The target is a DUF1772-domain-containing protein from leotiomyceta.

Target sequence: MAPTGLVSLAQWAGIVVPSIYTGMTLQDSLAVGTFLAYAQPKTLAKQWLHMYQRGPYWVIPTVVVSAVSNGYLAWHSSGGPDSTQRNAYIIGAAIAWSVLPTTFVYFEPGINGACKWKVQSLLATEGFSMPKFNGIPSSVRHSATPATKAWAEKLSMKELVEMWERRNHGRWVVSLLAAAVSGYATFCL

Starting minibinder: SKKKIKKIIKKIIKVIAEILKLYKELSPLYAVLGRIEDKLEETGGGYPDAEEDEKEVKKLEKEIEKLRKKIIKKAKKLIKLILKVL

Folding the sequences together gives this model.
């Protein structure tokens, strides 16, 4: 029996959207790694900042669509005879959703915040500055805690961007796992 | 099956540990490279050991490239393992 149009769309989205996120985010880590070996500190700062500030255009829509698609499929599966498929979609939704809390709670006040301070420090002679945190998370404002701001004072741009690259792998791995779990629920359960 | 998935998860954990070990080797290379390059940029190479530091930069770049190739290989393996969940 073929699923309904909406169910089919959610099934497709629950696999494809987090896979697209995975590819884009993996490429961010690989591209940064390529630049780390050769770019001078100011150039690396500009490259990292530009790449970082484009992230919300893709991260937020893909995470929301992935999480909602799996959540809808879990709800749609609740009336079935087997709770295993429903539970798999719940797990997929939770995994997909976790990217946003991780970004806002771990990345923004941590390594992203430190990198933004370092970029400001390196580019200050070119007139660059970023406004202070105003209570709303933003890629164009500072976000570091005092502790993680201290990283920018102590570490080189390359050390900070390597730390960002290393941690950023976690985000695409999580999203790929969400796609795999959703696909398992759809095709194997 | 449950047994197949459990084996795959164990392999995933092992590959993640291998990648982290490679980053543990990689991080001090970037620390040294970053400090040398900052010094070269700030001074314009106007200090006695600048030529030796430029040679060290090239050596570090080669070592970093080797480690990054290993990380990419492990990342490819990790992707294959995660997809085997299907």
């Amino acid at each position: 029996m073929a699923p309904t149009g909406l169910v089919s769309l959610a099934q497709w989205a629950g696999i494809v959207v987090p896979s697209i996120y995975t590819g884009m985010t993996l490429q961010d880590s690989l591209a940064v790694g390529t630049f780390l070996a050769y770019a001078q500190p100011k150039t690396l700062a500009k490259q990292w900042l530009h790449m970082y500030q484009r992230g919300p255009y893709w991260v937020i829509p893909t995470v929301v669509v992935s999480a909602v698609s799996n959540g809808y499929l879990a709800w749609h599966s609740s009336g079935g005879p087997d709770s295993t498929q429903r539970n798999a979609y719940i797990i997929g939704a939770a995994i997909a959703w976790s990217v946003l809390p991780t970004t806002f709670v771990y990345f923004e006040p941590g390594i992203n915040g430190a990198c933004k301070w370092k970029v400001q420090s390196l580019l200050a002679t070119e007139g660059f500055s970023m406004p202070k945190f105003n209570g709303i998370p933003s890629s164009v404002r500072h976000s570091a805690t005092p502790a993680t701001k201290a990283w920018a004072e102590k570490l080189s741009m390359k050390e900070l961007v390597e730390m960002w690259e290393r941690r950023n792998h976690g985000r695409w791995v999580v999203s790929l796992l969400a796609a795999a779990v959703s696909g398992y629920a759809t095709f194997c359960l | 099956s449950k047994k197949k998935i459990k084996k795959i998860i164990k392999k995933i954990i092992k590959v993640i540990a291998e990648i982290l070990k490679l980053y543990k080797e990689l991080s001090p290379l970037y620390a040294v490279l970053g400090r040398i390059e900052d010094k070269l940029e700030e001074t314009g190479g106007g200090y006695p050991d600048a030529e030796e530091d430029e040679k060290e930069v090239k050596k570090l770049e080669k070592e970093i490239e080797k480690l990054r190739k290993k990380i990419i290989k492990k990342a490819k393996k990790l992707i294959k393992l995660i997809l085997k969940v299907l």

All structures here are predictions, and every change in binding is computed from them rather than measured.

## Trial 1: position 33

Leu33, in the binder's first helix, rests against the target's Lys158. What happens with glutamine in place of Leu33?

Predicted binding improves, and this variant becomes the template, the best design so far and the base for the next substitution. Gln33 still lies against Lys158 and now hydrogen-bonds to it as well. An amide probably suits this spot because it can engage the lysine's charged tip, which leucine cannot.

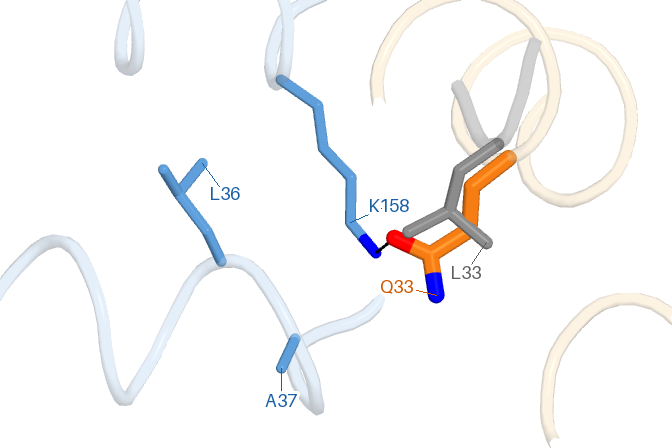
Glutamine (orange) in place of Leu33 (gray), with target residues Leu36, Ala37 and Lys158 (blue). Here and below, any dashes link polar atoms that lie close in one sampled model; some don't hold up in repeat predictions, and the text doesn't count them.

## Trial 2: positions 23, 31 and 79

The binder's Tyr23 hydrogen-bonds to target Glu165 and His169 and leans on Arg166. Its Ala31 touches target Glu159, and its Ile79, in the second helix, meets target Trp172 and Leu176. How does the design fare with asparagine in place of both Tyr23 and Ala31, and tryptophan in place of Ile79?

It ranks far worse, and the binder can no longer be placed reliably on the target. Asparagine may be too short to replace tyrosine's bonds, but any of the three substitutions could be responsible.

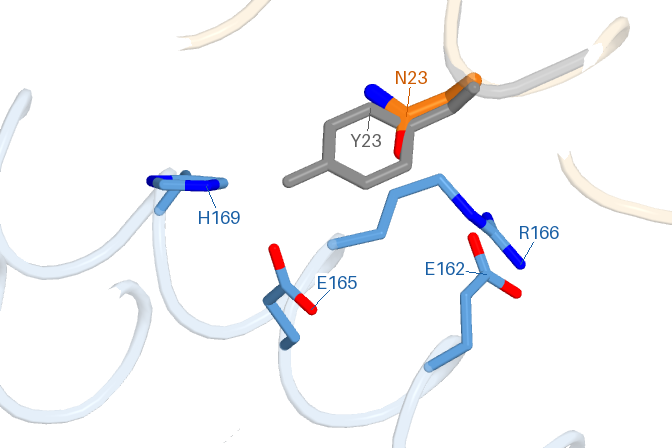
Asparagine in place of Tyr23, overlaid on the template's pose, near target Glu162, Glu165, Arg166 and His169.

## Trial 3: positions 68 and 86

Arg68, in the binder's second helix, lies against target Gly33 and forms a salt bridge with Glu165. The binder's terminal Leu86 touches target Ala180 and Gly183. What follows from glutamate in place of Arg68 and proline in place of Leu86?

A large predicted loss follows, with no dependable bound structure. Glutamate may repel the target's Glu165, though its effect cannot be separated from proline's.

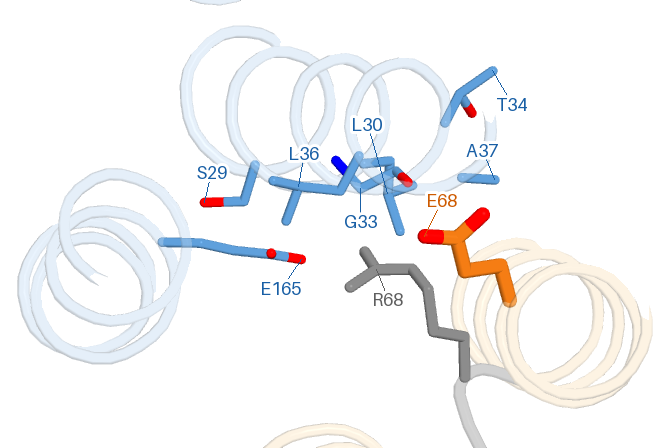
Glutamate in place of Arg68, with target residues including Gly33 and Glu165.

## Trial 4: position 68

Suppose the side chain facing target Gly33 and Glu165 carries no charge. What does leucine in place of Arg68 do on its own?

The variant scores far below the template, and its position on the target is uncertain. Leucine is shorter and has no polar group, so the missing salt bridge is a likely cause.

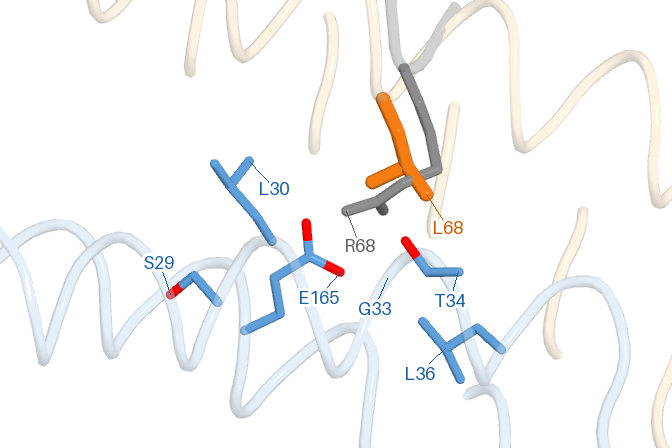
Leucine in place of Arg68, overlaid on the template's pose, near target Leu30, Gly33 and Glu165.

## Trial 5: position 68

Methionine is unbranched and flexible, like the stem of arginine. How does methionine in place of Arg68 fare beside the same target residues, Gly33 and Glu165?

The modelled interaction gets much weaker, again without a clear binding arrangement. A flexible nonpolar chain apparently cannot stand in for a group that bonds to Glu165.

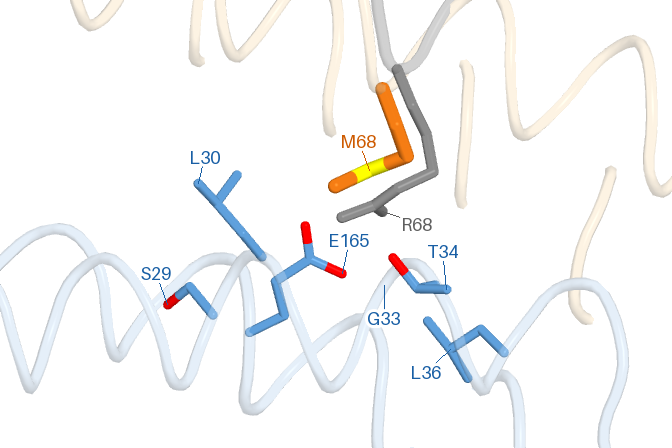
Methionine in place of Arg68, overlaid on the template's pose, near target Leu30, Gly33 and Glu165.

## Trial 6: positions 38, 41 and 68

The binder's Asp38 only grazes target Pro41 and Ser156. Its Glu41 lies against target Pro41 and Lys42, hydrogen-bonding to the latter's backbone, and its Arg68 pairs with target Glu165. What comes of glutamate in place of Asp38, leucine in place of Glu41 and tyrosine in place of Arg68?

The combination ranks better and becomes the template. The longer Glu38 settles against target Pro41 and Ser156, forms a salt bridge with Lys118 and hydrogen-bonds to the backbone of Met157. Leu41 keeps the packing against target Pro41 and Lys42.

Tyr68 touches target Gly33 and Thr34 and hydrogen-bonds to Glu165, preserving a polar link that leucine and methionine cannot offer. The binder's Gln33 and Ile64 also gain contact with target Ala37. Any of these changes may contribute.

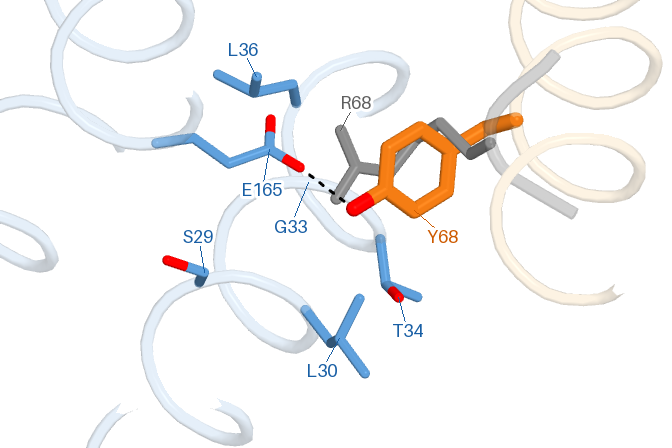
Tyrosine in place of Arg68, with target residues including Gly33, Thr34 and Glu165.

## Trial 7: position 41

The binder's Leu41 now sits against target Pro41 and Lys42. What if that substitution alone is undone, with glutamate in place of Leu41?

Predicted binding is reduced. Glu41 regains its hydrogen bond to the Lys42 backbone, but the binder's Gln33 loses target Ala37 and its packing against Lys158, and the binder's Ile64 also leaves Ala37. Leucine may seat the binder better, while avoiding the cost of partly burying a charge.

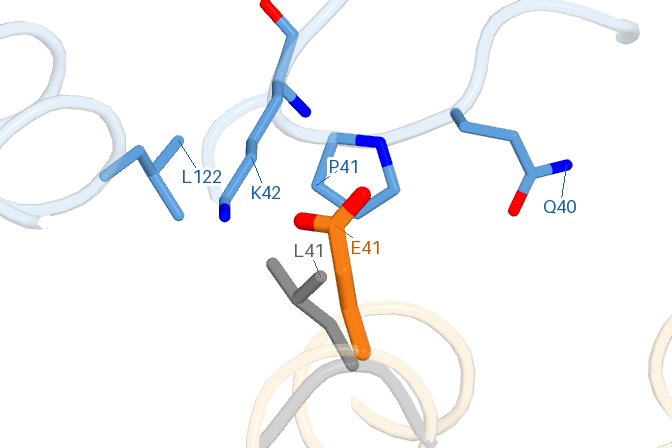
Glutamate in place of Leu41, with target Gln40, Pro41, Lys42 and Leu122.

## Trial 8: position 37

The binder's Glu37 touches target Pro41 and forms a salt bridge with Lys158. What is the effect of glutamine in place of Glu37, similar in shape but neutral?

The design ranks far worse. Gln37 still touches Pro41, but the salt bridge becomes a hydrogen bond. Farther away, the binder's Tyr68 and Leu86 lose packing against target Glu165 and Ala180, respectively. The negative charge appears to be what matters here.

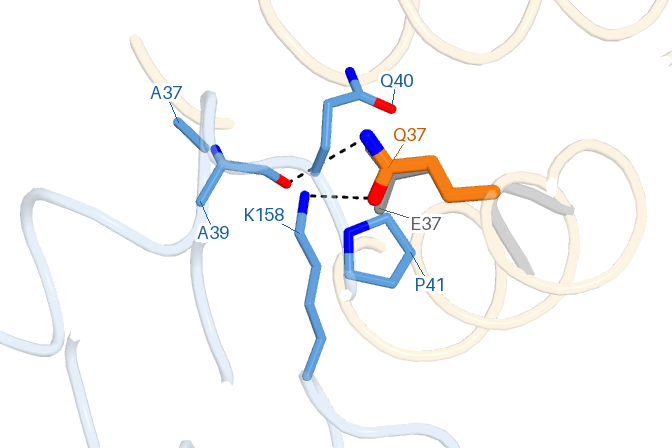
Glutamine in place of Glu37, with target residues including Pro41 and Lys158.

## Trial 9: positions 23, 61 and 65

The binder's Tyr23 bonds to target Glu165 and His169, its Glu61 touches target Ala37 and Tyr38, and its Glu65 hydrogen-bonds to that same Tyr38. Where does a design rank with aspartate in place of Tyr23, phenylalanine in place of Glu61 and methionine in place of Glu65?

It falls far below the template. Asp23 forms a salt bridge with target Arg166 but sits near the like charge of Glu165. Phe61 and Met65 both touch target Tyr38, without the former hydrogen bond, and the binder's Tyr30 loses target Lys158 and Glu162. Repulsion and lost hydrogen bonds are plausible causes, though no substitution is tested alone.

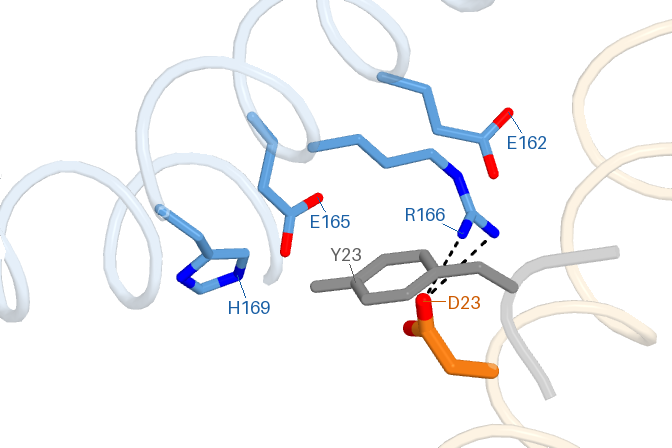
Aspartate in place of Tyr23, with target Glu162, Glu165, Arg166 and His169.

## Trial 10: positions 68 and 85

The binder's Tyr68 touches target Gly33 and Thr34 and bonds to Glu165, while its Val85 makes no lasting contact. What about arginine in place of Tyr68, together with leucine in place of Val85?

This pair scores above the template and is carried forward. Arg68 restores the salt bridge to Glu165, and Leu85 brushes target Leu177, Ala180 and Tyr184. The binder's Ile79 and Leu86 pick up target Leu176 and Gly183, respectively, although its Gln33 and Ile64 give up some contacts. The predicted gain could come from the charge pair, better nonpolar packing near the binder's end, or both.

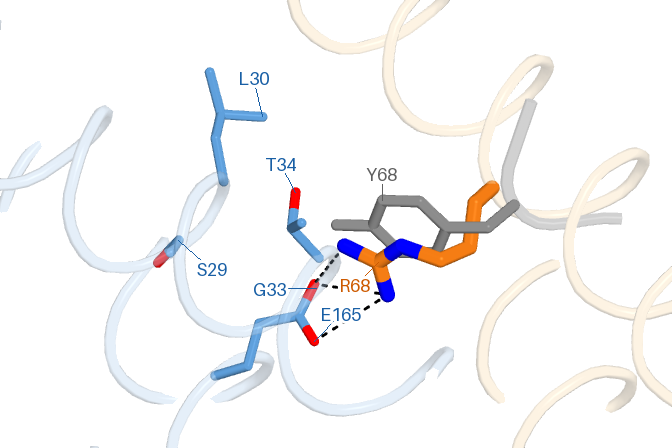
Arginine in place of Tyr68, with target residues including Gly33, Thr34 and Glu165.

## Trial 11: position 82

Ile82, late in the binder's second helix, nestles against target Leu176 and Leu177. How does this nonpolar patch receive phenylalanine in place of Ile82?

The modelled interaction gets weaker. Phe82 keeps both leucines and adds target Val173, so the contacts do not explain the result.

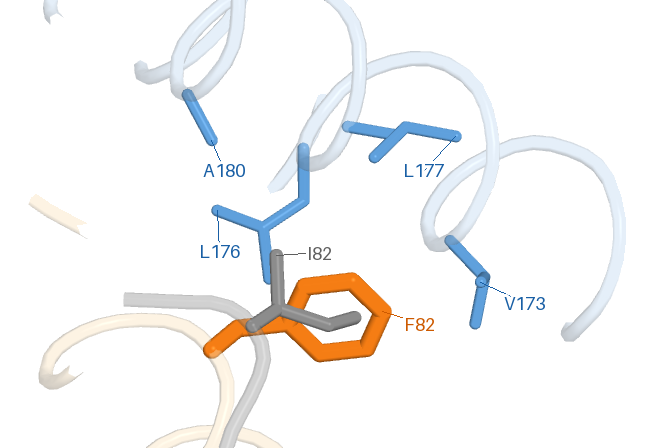
Phenylalanine in place of Ile82, with target Val173, Leu176, Leu177 and Ala180.

## Trial 12: positions 5 and 68

The binder's Ile5 scarcely reaches target Tyr184, while its Arg68 again meets target Gly33 and Glu165. What happens with proline in place of Ile5 and leucine in place of Arg68?

Predicted binding drops sharply, and no trustworthy complex emerges. Leucine at 68 gives a similar result alone in trial 4, so it may be sufficient here. Proline could also disturb the binder's first helix.

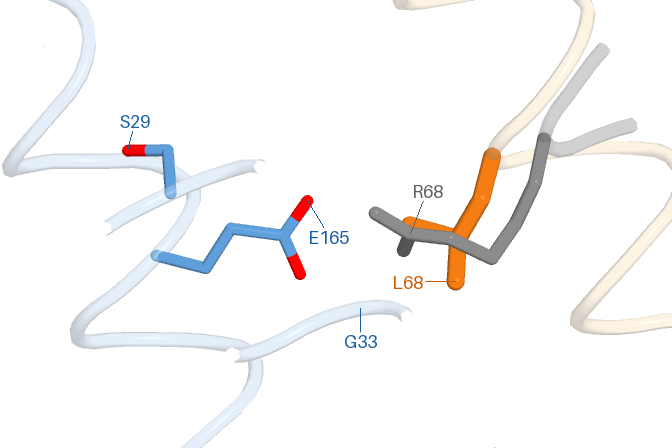
Leucine in place of Arg68, overlaid on the template's pose, near target Ser29, Gly33 and Glu165.

## Trial 13: position 31

The methyl group of the binder's Ala31 touches target Glu159. What does tyrosine in place of Ala31 bring?

It brings a large predicted loss. Tyr31 still touches Glu159, and the binder's Arg35 even gains a hydrogen bond to the backbone of target Lys154. The contacts offer no clear cause, though the ring may be too bulky here.

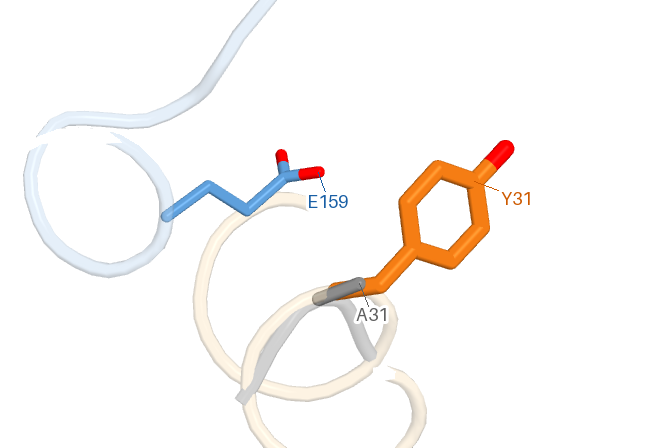
Tyrosine in place of Ala31, beside target Glu159.

## Trial 14: position 41

The binder's Leu41 rests on target Pro41 and Lys42. How does an isomer compare, with isoleucine in place of Leu41?

It ranks far worse. Ile41 keeps Pro41 but loses Lys42, and the binder's Ile82 loses target Leu177. Since glutamate also falls short here, the position seems to favor leucine's particular shape as well as its nonpolar character. Isoleucine branches closer to the backbone.

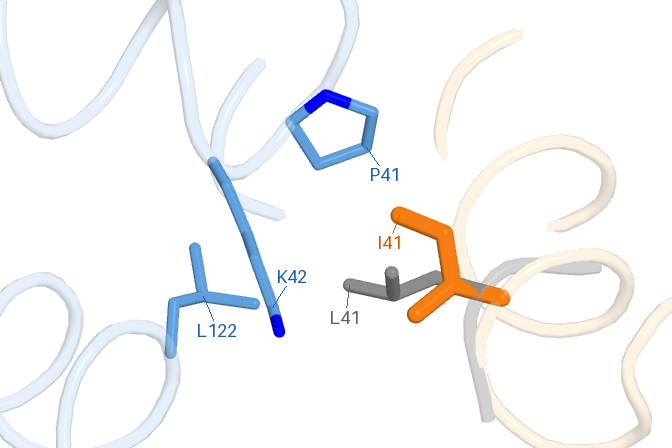
Isoleucine in place of Leu41, with target Pro41, Lys42 and Leu122.

## Trial 15: positions 78 and 82

The binder's Leu78 skims target Trp172 and Val173, and its Ile82 contacts target Leu176 and Leu177. What results from tryptophan in place of Leu78 and phenylalanine in place of Ile82?

The variant scores below the template. Trp78 lies against target Trp172 and Leu176, but Phe82 touches only Leu176, and the binder's Ile72 and Ile79 lose target Leu30 and Trp172, respectively. The two rings may make their contacts at the expense of existing ones.

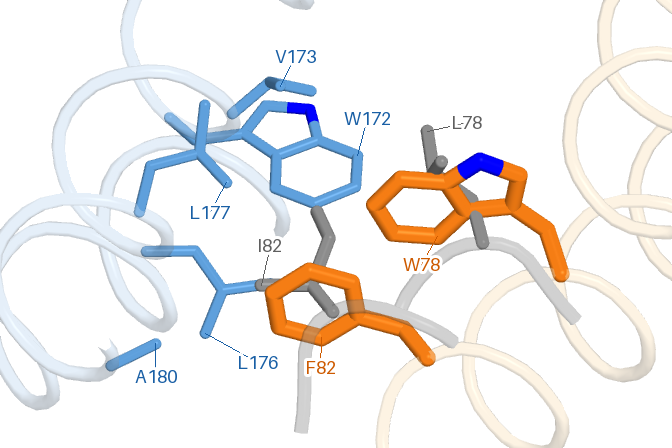
Tryptophan in place of Leu78 and phenylalanine in place of Ile82, with target Trp172, Val173, Leu176, Leu177 and Ala180.

## Trial 16: position 31

Consider again the binder's Ala31, next to target Glu159. How does a medium-sized side chain do, with leucine in place of Ala31?

Predicted binding is greatly reduced. Leu31 keeps the contact with Glu159, while the neighboring Tyr30 loses target Lys158. Taken with the tyrosine result, this suggests that there is room only for a small residue.

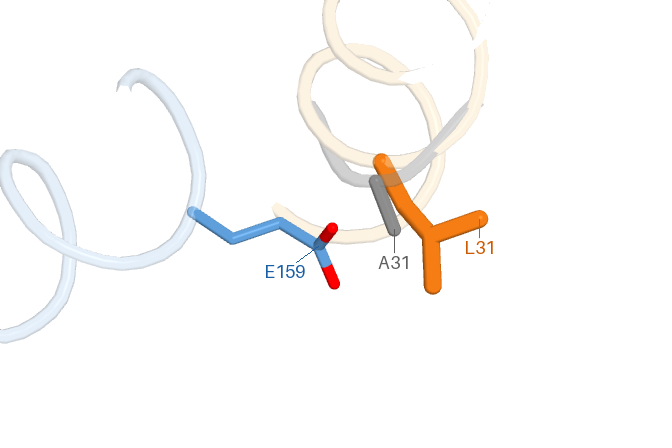
Leucine in place of Ala31, beside target Glu159.

## What the target wants

The best design is the template from trial 10, which ranks far better than the start. It carries glutamine in place of Leu33, glutamate in place of Asp38, and leucine in place of both Glu41 and Val85.

Final sequence: SKKKIKKIIKKIIKVIAEILKLYKELSPLYAVQGRIEEKLLETGGGYPDAEEDEKEVKKLEKEIEKLRKKIIKKAKKLIKLILKLL

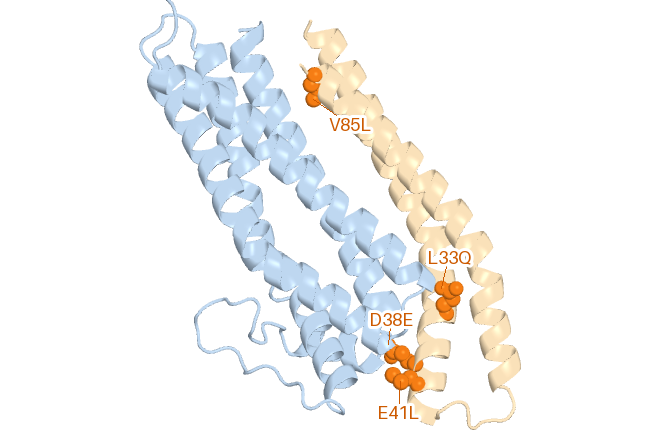
The final complex, with the target pale blue, the binder pale orange and the side chains that differ from the start as orange spheres.

Along the binder's first helix, the predictions favor a negative charge at 37 and a hydrogen-bonding glutamine at 33, both facing target Lys158. They also favor a small residue at 31, and leucine over glutamate or isoleucine at 41. The best design has Tyr23 bonding to target Glu165 and His169, and Glu38 reaching target Lys118, though neither position is tested alone.

On the second helix, the predictions favor a side chain at 68 that bonds to target Glu165, as arginine and tyrosine do. Isoleucines at 79 and 82 and leucines at 85 and 86 then line the target's nonpolar stretch from Trp172 to Tyr184. The changes predicted to cost binding are a purely nonpolar residue at 68, a lost charge at 37, added bulk at 31 and an aromatic ring at 82, even where the new side chain keeps its contacts or adds more.